# Fitting an antibody to 4-hydroxybenzoyl-CoA thioesterase

How can a binder satisfy a surface that mixes opposite charges with greasy patches? This site on 4-hydroxybenzoyl-CoA thioesterase spans strands and loops where arginines and carboxylates lie alongside hydrophobic side chains. Covering a charge costs hydration, which a well-placed polar partner must repay. All structures and binding effects here are computed, not measured.

Target: MTKTFTLKRQVEFNHCDMAGIVFYPRYFEMISSSIERFFADAMEFSWGEMRQTDGGMGTPMGSIDVRFRAPSRLGEWLEFTVFIKRLGTSSATFDLACASNDETRFTGSATVVYANTSTGKSAPWPNSLRSKMSTYLMSPTP

Starting antibody Fv: VH: QVQLQESGAEVMKPGASVKISCKATGYTFTLYAMEWMKQRPGGGLEYIGEIDLRNGLTYYNEKFKGKATFTADTSSNTAYMQLSSLTSEDSAVYYCARVAKAGFYWGQGTTLTVSS VL: DIELTQSPATLSVTPGDSVSLSCRASQSLVRFLHWYQQKSHEPPRLLIKYASTLVSGIPSRFSGSGSGTDFTLSINSVETEDFGMYFCGQIHIGPPTFGGGTKLEIK

Predicted starting complex, target first:
């Protein structure tokens, strides 16, 4: 059964421009935090733990694409949902959705690579991590 | 109250171009994207693309690149879609839309008929 | 892109019949699938959100079920006002996509 990872975040003053509307750099920070929470809470293998693995592993981002649809305002609660669209040997593509009261604020896609952050060399996902990630993969059922 | 008012039905000849308008009221026009959809008779909706009205940047579904062009006039709160080099495959109802709860606010639709 | 396949294409019934409409997704949507009604010459109207949540103001004869890739819209005791087109759609994963629709028509 495919799982989803969802978290909520309130729009605060530091997220907003002078009009009280979230501007795009703050959304990217929220996206990064959502991926971090996915690994920490859903995978139980945080970025901090990756740094202690095999000489310093991490998940550097290879690409990100976002389509903004509606503004988010100070005080609103945003719901971020993380889907795994594709799970490769050493990479993963997330689809991300952000909504408030069922109104889509943006949709996005981000690809990360499991890699040694000192050398830049990619590595296969650890077997236990890959198994957990696969339960969040939105592949067609057989 | 969000309202999207499209221009009226069009009958066009193959090879022509048409420009469909969508006038928005009831919300701040420049804070939302405007989405465009195509629906052939008896068929489902196809996403054409969007224009981000904050900055004028456009995104087109690959199928519609070179066919559709989005513009807007923020002084009149009106978005436009131009369809070029019309063929019978372009005969459809065209909707402008803005995100809503679990869906969209829709224009009333513009029927385009392309016939020789 | 997520493909949504609806069946049957047409459903001919008499008022008072109960019907079920099917929607199959090319990838698991979990429960991120919505159902819409479209009357002739009108834009779509939201009926069911998140696979099974009835939208306020929609008659209780409408219900939704399913998750993952297989979803069903059910209408218990069809009324004459229910004839029209029904679409499933998703707006959360990549570009918005919709099924080809099921036409509910009077027998």
């Amino acid at each position: 059964m495919t799982k989803t990872f969802t978290l909520k975040r309130q729009v605060e003053f530091n997220h907003c421009d002078m009009a009280g509307i979230v501007f795009y750099p703050r959304y990217f920070e929220m996206i990064s935090s959502s991926i971090e929470r996915f690994f920490a809470d859903a995978m139980e293998f945080s970025w901090g733990e990756m740094r202690q693995t095999d000489g310093g592993m991490g998940t550097p981002m290879g690409s990100i694409d976002v389509r903004f649809r509606a503004p988010s305002r100070l005080g609103e609660w945003l719901e971020f949902t993380v889907f795994i669209k594709r799970l490769g040997t050493s990479s993963a593509t997330f689809d991300l959705a952000c909504a408030s009261n069922d109104e889509t604020r943006f949709t996005g896609s981000a690809t990360v690579v499991y890699a040694n952050t000192s050398t830049g060399k990619s590595a296969p996902w650890p077997n236990s991590l890959r198994s957990k990630m696969s339960t969040y993969l939105m592949s067609p059922t057989p | 109250q969000v309202q999207l008012q499209e221009s009226g039905a069009e009958v066009m000849k193959p090879g022509a171009s048409v420009k469909i308008s969508c006038k928005a009221t009831g919300y701040t026009f420049t804070l939302y994207a405007m989405e465009w959809m195509k629906q052939r008779p008896g068929g489902g909706l196809e996403y054409i693309g969007e224009i981000d009205l904050r900055n004028g940047l456009t995104y087109y579904n690959e199928k519609f690149k070179g066919k559709a062009t989005f513009t807007a006039d923020t002084s009149s709160n009106t978005a436009y879609m131009q369809l070029s080099s019309l063929t019978s495959e372009d005969s459809a109802v065209y909707y402008c839309a803005r995100v809503a709860k679990a869906g969209f606010y829709w224009g009333q639709g513009t029927t385009l008929t392309v016939s020789s | 892109d997520i493909e949504l396949t609806q069946s049957p294409a047409t459903l001919s019934v008499t008022p008072g019949d109960s019907v079920s409409l099917s929607c199959r997704a090319s990838q698991s949507l979990v429960r991120f699938l919505h159902w819409y009604q479209q009357k002739s010459h009108e834009p779509p109207r939201l009926l069911i959100k998140y696979a099974s949540t009835l939208v306020s103001g929609i008659p209780s004869r409408f219900s939704g079920s399913g998750s993952g890739t297989d979803f069903t819209l059910s209408i218990n005791s069809v009324e004459t006002e229910d004839f029209g087109m029904y679409f499933c759609g998703q707006i959360h994963i990549g570009p918005p996509t919709f099924g080809g629709g099921t036409k509910l028509e009077i027998k």

HC and LC mark the antibody's heavy and light chains, each numbered sequentially. Every design is built on and compared with the baseline, the best design so far.

## Design 1

Q: What does LC G94Q do in CDR-L3?

A: It is predicted to be neutral, so the baseline stays. The glycine only grazes target T107, whereas glutamine packs against target R67 and hydrogen-bonds to target R69 and T107. LC P96 loses its packing on target R69, which may offset these gains.

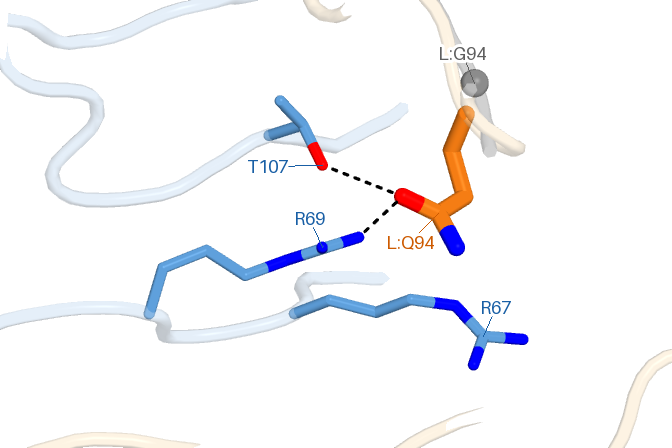
LC G94Q with target R67, R69 and T107, showing the old side chain in gray, the new in orange and the target in blue. In every panel, a dashed line is a polar contact in that particular model; some don't hold up in repeat predictions, and the text doesn't count them.

## Design 2

Q: How do LC L29F in CDR-L1 and LC H92E in CDR-L3 fare together?

A: Predicted binding is improved, and both enter the baseline. LC 29 trades a glancing contact with target M138 for one with F83. LC 92 still brushes target L96, A97 and T107, and now T104 too. Elsewhere, HC V99 packs on target T104 and LC R31 forms a salt bridge with target E79. These indirect gains may matter, but neither mutation can be credited alone.

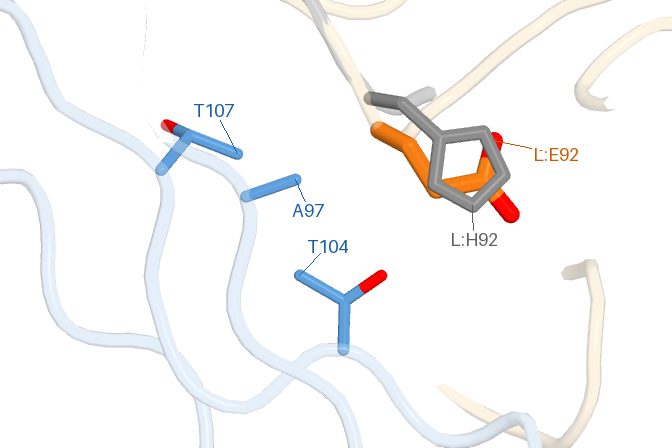
LC H92E with target A97, T104 and T107.

## Design 3

Q: What follows from pairing HC F104Y in CDR-H3 with LC F29G?

A: The pair is predicted to strengthen binding and is carried forward. HC F104 has no stable target contact, but tyrosine adds a hydroxyl and hydrogen-bonds to target R69. LC G29 lies loosely near target T2, T4 and F83, and LC T69 gains packing on target T141.

Meanwhile, HC E50 loses its salt bridge to target R69, and HC V99 its packing on target E103 and T104. The arginine's new partner is a plausible benefit, though the mutations are not separated.

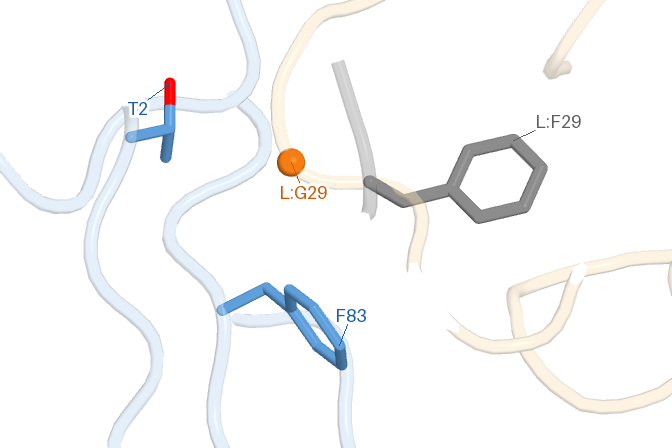
LC F29G with target T2 and F83.

## Design 4

Q: What is the effect of LC Y50V in CDR-L2?

A: It is predicted to be deleterious and is dropped. Tyrosine both packs against target D102 and hydrogen-bonds to it, while the short, nonpolar valine does neither. Target R69 also loses hydrogen bonds to HC Y104 and the LC I91 backbone. New contacts, including a restored HC E50 salt bridge to that arginine, apparently fail to compensate.

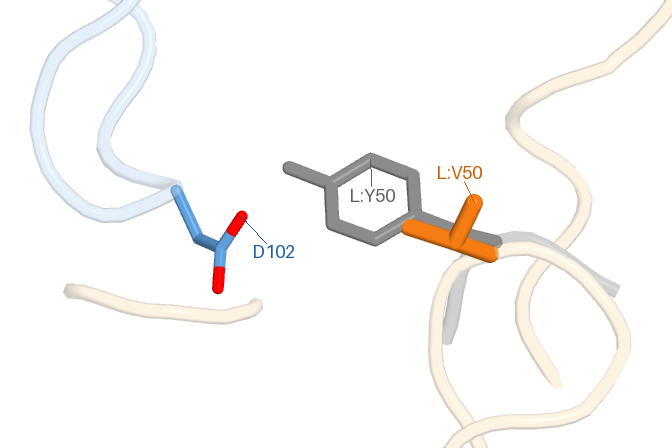
LC Y50V with target D102.

## Design 5

Q: What happens with HC L31Y in CDR-H1?

A: Predicted binding is essentially unchanged, and leucine stays. Both side chains pack on target I21 and P71. Tyrosine also reaches target R73, and the LC E92 backbone gains a hydrogen bond to target T107, with no evident reward.

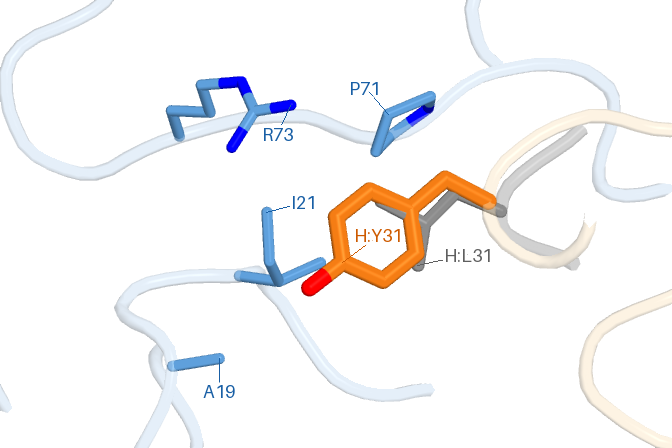
HC L31Y with target A19, I21, P71 and R73.

## Design 6

Q: And HC L31I?

A: This is also predicted to be neutral and is not kept. Isoleucine covers target I21 and P71 just as leucine does. The patch seems to accept hydrophobic packing from several shapes.

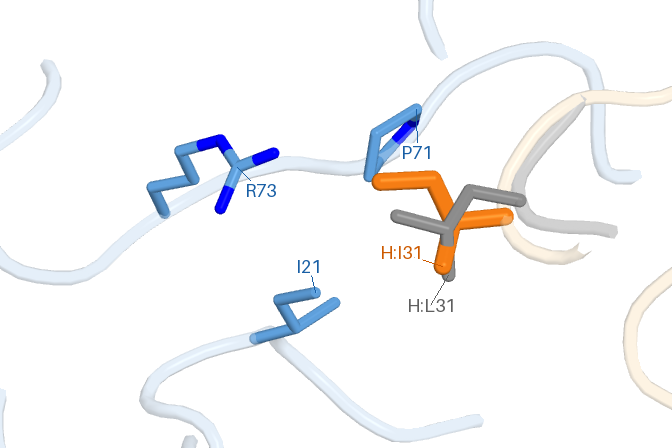
HC L31I with target I21, P71 and R73.

## Design 7

Q: How does HC Y59F in CDR-H2 compare?

A: It leaves predicted binding about the same, so the baseline stands. Either ring packs against target R67, suggesting that this hydroxyl contributes little.

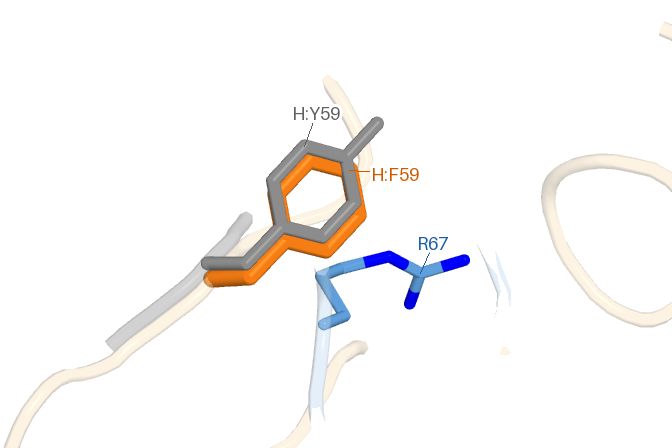
HC Y59F with target R67.

## Design 8

Q: What comes of LC P95L in CDR-L3?

A: The design is a better predicted binder and becomes the baseline. Proline has no lasting target contact, and leucine merely skims target R67. The LC E92 backbone gains a hydrogen bond to target T107, while LC T69 loses its packing on target T141.

That hydrogen bond also appears in neutral design 5, so the contacts explain little. Removing proline's backbone constraint may let the loop settle differently.

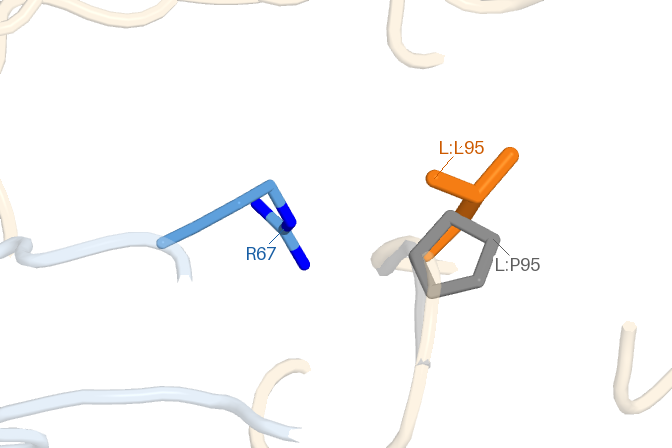
LC P95L with target R67.

## Design 9

Q: What does HC Y32L do in CDR-H1?

A: Predicted binding is sharply reduced, and the mutation is discarded. Tyrosine packs on target A70 and P71, but with leucine the complex cannot be modelled reliably. Aromatic faces often pack well against proline, so losing the ring is a possible cause.

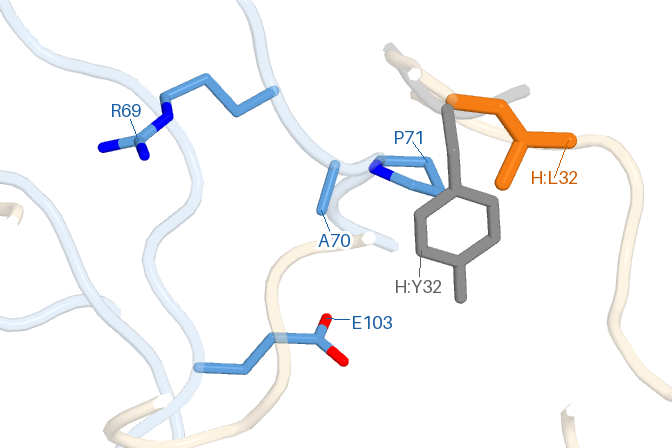
HC Y32L, laid onto the baseline's pose, with target R69, A70, P71 and E103.

## Design 10

Q: What about LC F32Y in CDR-L1?

A: The predicted effect is neutral, and phenylalanine remains. The ring still packs on target F83 and A97, while packing on target T81 becomes a hydrogen bond. HC Y47 loses a hydrogen bond to target R67. The hydroxyl appears to be accommodated without net gain.

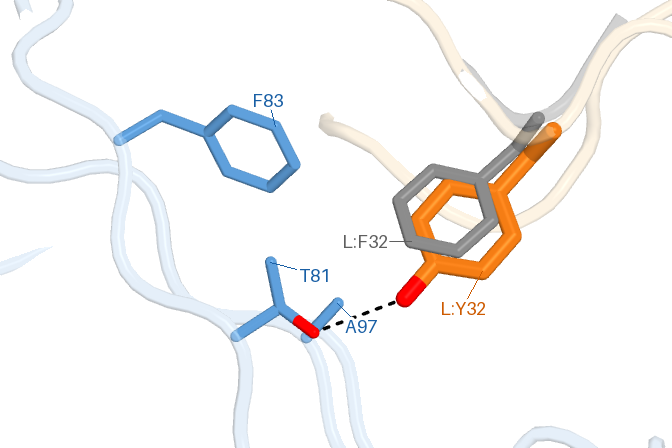
LC F32Y with target T81, F83 and A97.

## Design 11

Q: How does LC G94Q behave on the present baseline?

A: Here it is predicted to be beneficial and is kept. Glutamine preserves the glycine's backbone hydrogen bond to target R67 and adds packing and a hydrogen bond with target D95, whose carboxylate suits an amide donor. LC I93 shifts its packing from target D95 to M138.

In design 1 this glutamine finds other partners. The intervening mutations, including neighboring LC P95L, may have changed where it points.

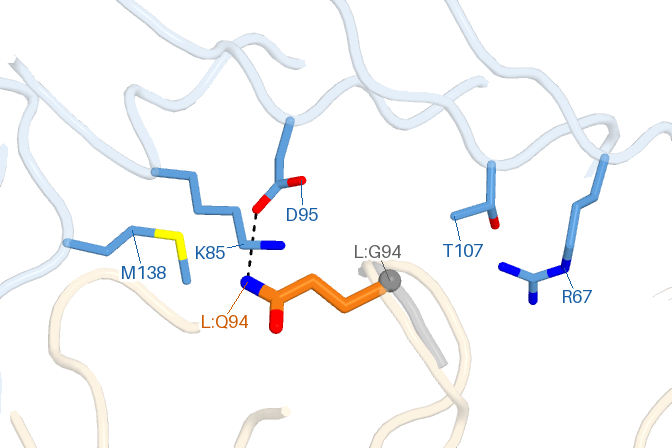
LC G94Q with target R67, K85, D95, T107 and M138.

## Design 12

Q: What results from combining HC Y32W with LC P96W in CDR-L3?

A: This is a far poorer predicted binder, and neither mutation is kept. HC Y32 packs on target A70 and P71, and LC P96 lightly touches target R67 and R69. With the tryptophans, no trustworthy pose emerges. Crowding is plausible, but either mutation or both could be responsible.

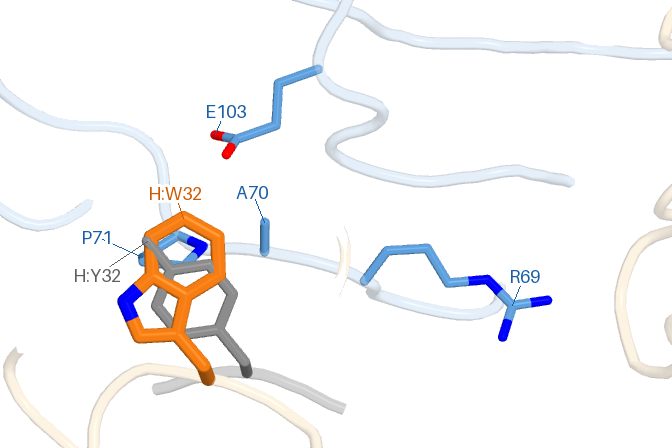
HC Y32W with target R69, A70, P71 and E103.

## Design 13

Q: What is the effect of HC V99S in CDR-H3?

A: It is predicted to weaken binding, so valine stays. Valine packs against target R69, whereas the smaller, polar serine only brushes target R69, A70, E103 and T104. The HC Y104 hydrogen bond to the arginine also disappears. Valine may hold that long side chain in position for its polar partners.

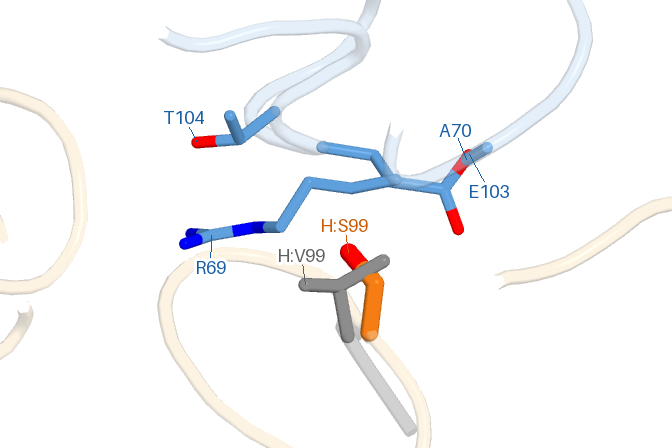
HC V99S with target R69, A70, E103 and T104.

## Design 14

Q: What happens when LC E92H restores the original histidine?

A: Predicted binding is greatly reduced, and glutamate is retained. The backbone hydrogen bond to target T107 gives way to a hydrogen bond with target T104. HC K101 loses its packing on target D102, and LC F32 on target A97. Target R69 loses HC Y104 and pairs with HC E50 again.

This isolates a predicted advantage for glutamate on this baseline. With no salt bridge of its own in view, it may act by positioning the surrounding loops.

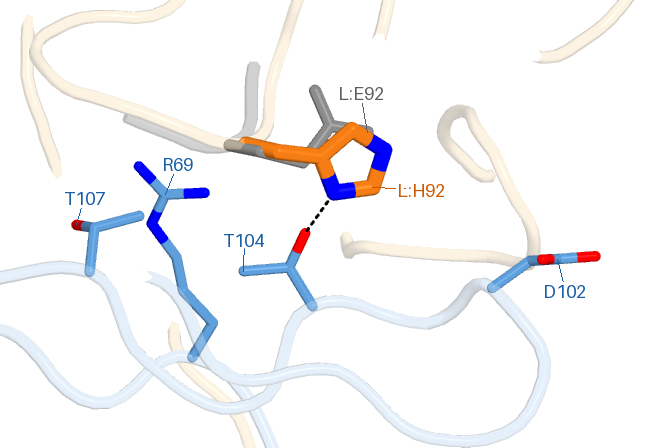
LC E92H with target R69, D102, T104 and T107.

## Design 15

Q: How does LC P96L fare?

A: It is predicted to be strongly deleterious and is rejected. Proline's light contacts with target R67 and R69 vanish, and leucine makes no stable replacement. HC E50 moves from target R67 to R69, HC Y104 loses its hydrogen bond to target R69, and HC K101 its packing on target D102. Such widespread change suggests that this proline supports the shape of the interface.

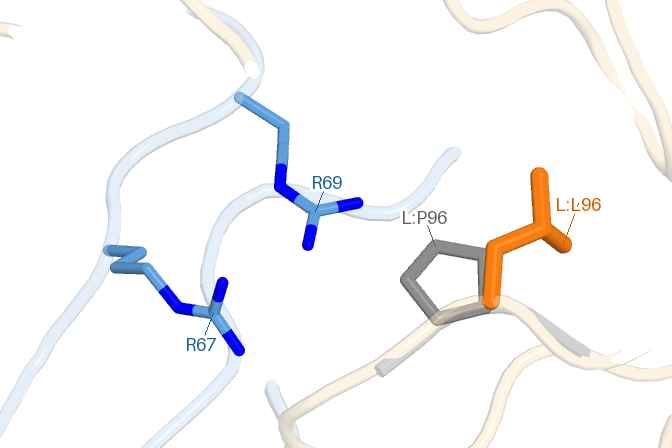
LC P96L with target R67 and R69.

## What this target wants

Design 11 is the best overall, a far better predicted binder than the start, with a confidently modelled interface. It carries HC F104Y and LC L29G, H92E, G94Q and P95L.

Final sequences: VH: QVQLQESGAEVMKPGASVKISCKATGYTFTLYAMEWMKQRPGGGLEYIGEIDLRNGLTYYNEKFKGKATFTADTSSNTAYMQLSSLTSEDSAVYYCARVAKAGYYWGQGTTLTVSS VL: DIELTQSPATLSVTPGDSVSLSCRASQSGVRFLHWYQQKSHEPPRLLIKYASTLVSGIPSRFSGSGSGTDFTLSINSVETEDFGMYFCGQIEIQLPTFGGGTKLEIK

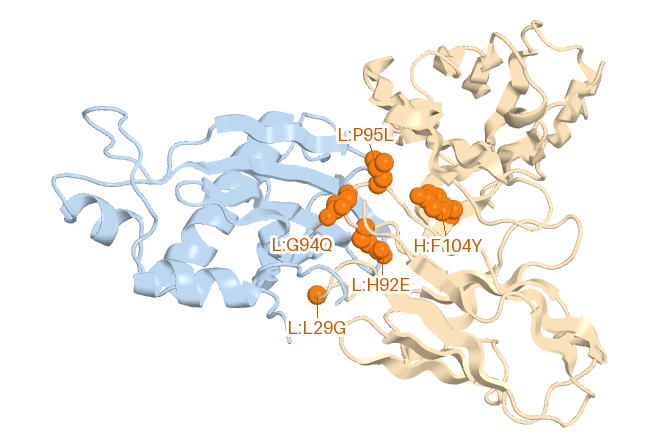
The final complex, with the target in pale blue, the binder in pale orange and side chains that differ from the start as orange spheres.

The predictions favor surrounding target R69 with a carboxylate at HC E35, a hydroxyl at HC Y104, nonpolar packing from HC V99 and backbone hydrogen bonds from HC A33 and LC I91. HC E50 pairs with target R67 instead, and its return to R69 repeatedly accompanies weaker predicted binding.

Among the acidic residues, target D102 is served by LC Y50 and K49, target E103 by HC R98, and target D95 by the amide of LC Q94. For packing, the models favor keeping HC Y32 against target A70 and P71. They tolerate leucine, isoleucine or tyrosine at HC 31, and either phenylalanine or tyrosine at HC 59 and LC 32.

In CDR-L3, they favor glutamate at LC 92, leucine at LC 95 and proline at LC 96, despite modest direct contact. They argue against shrinking HC Y32, HC V99 or LC Y50, restoring LC H92, putting leucine at LC 96, or introducing tryptophans at HC 32 and LC 96 together.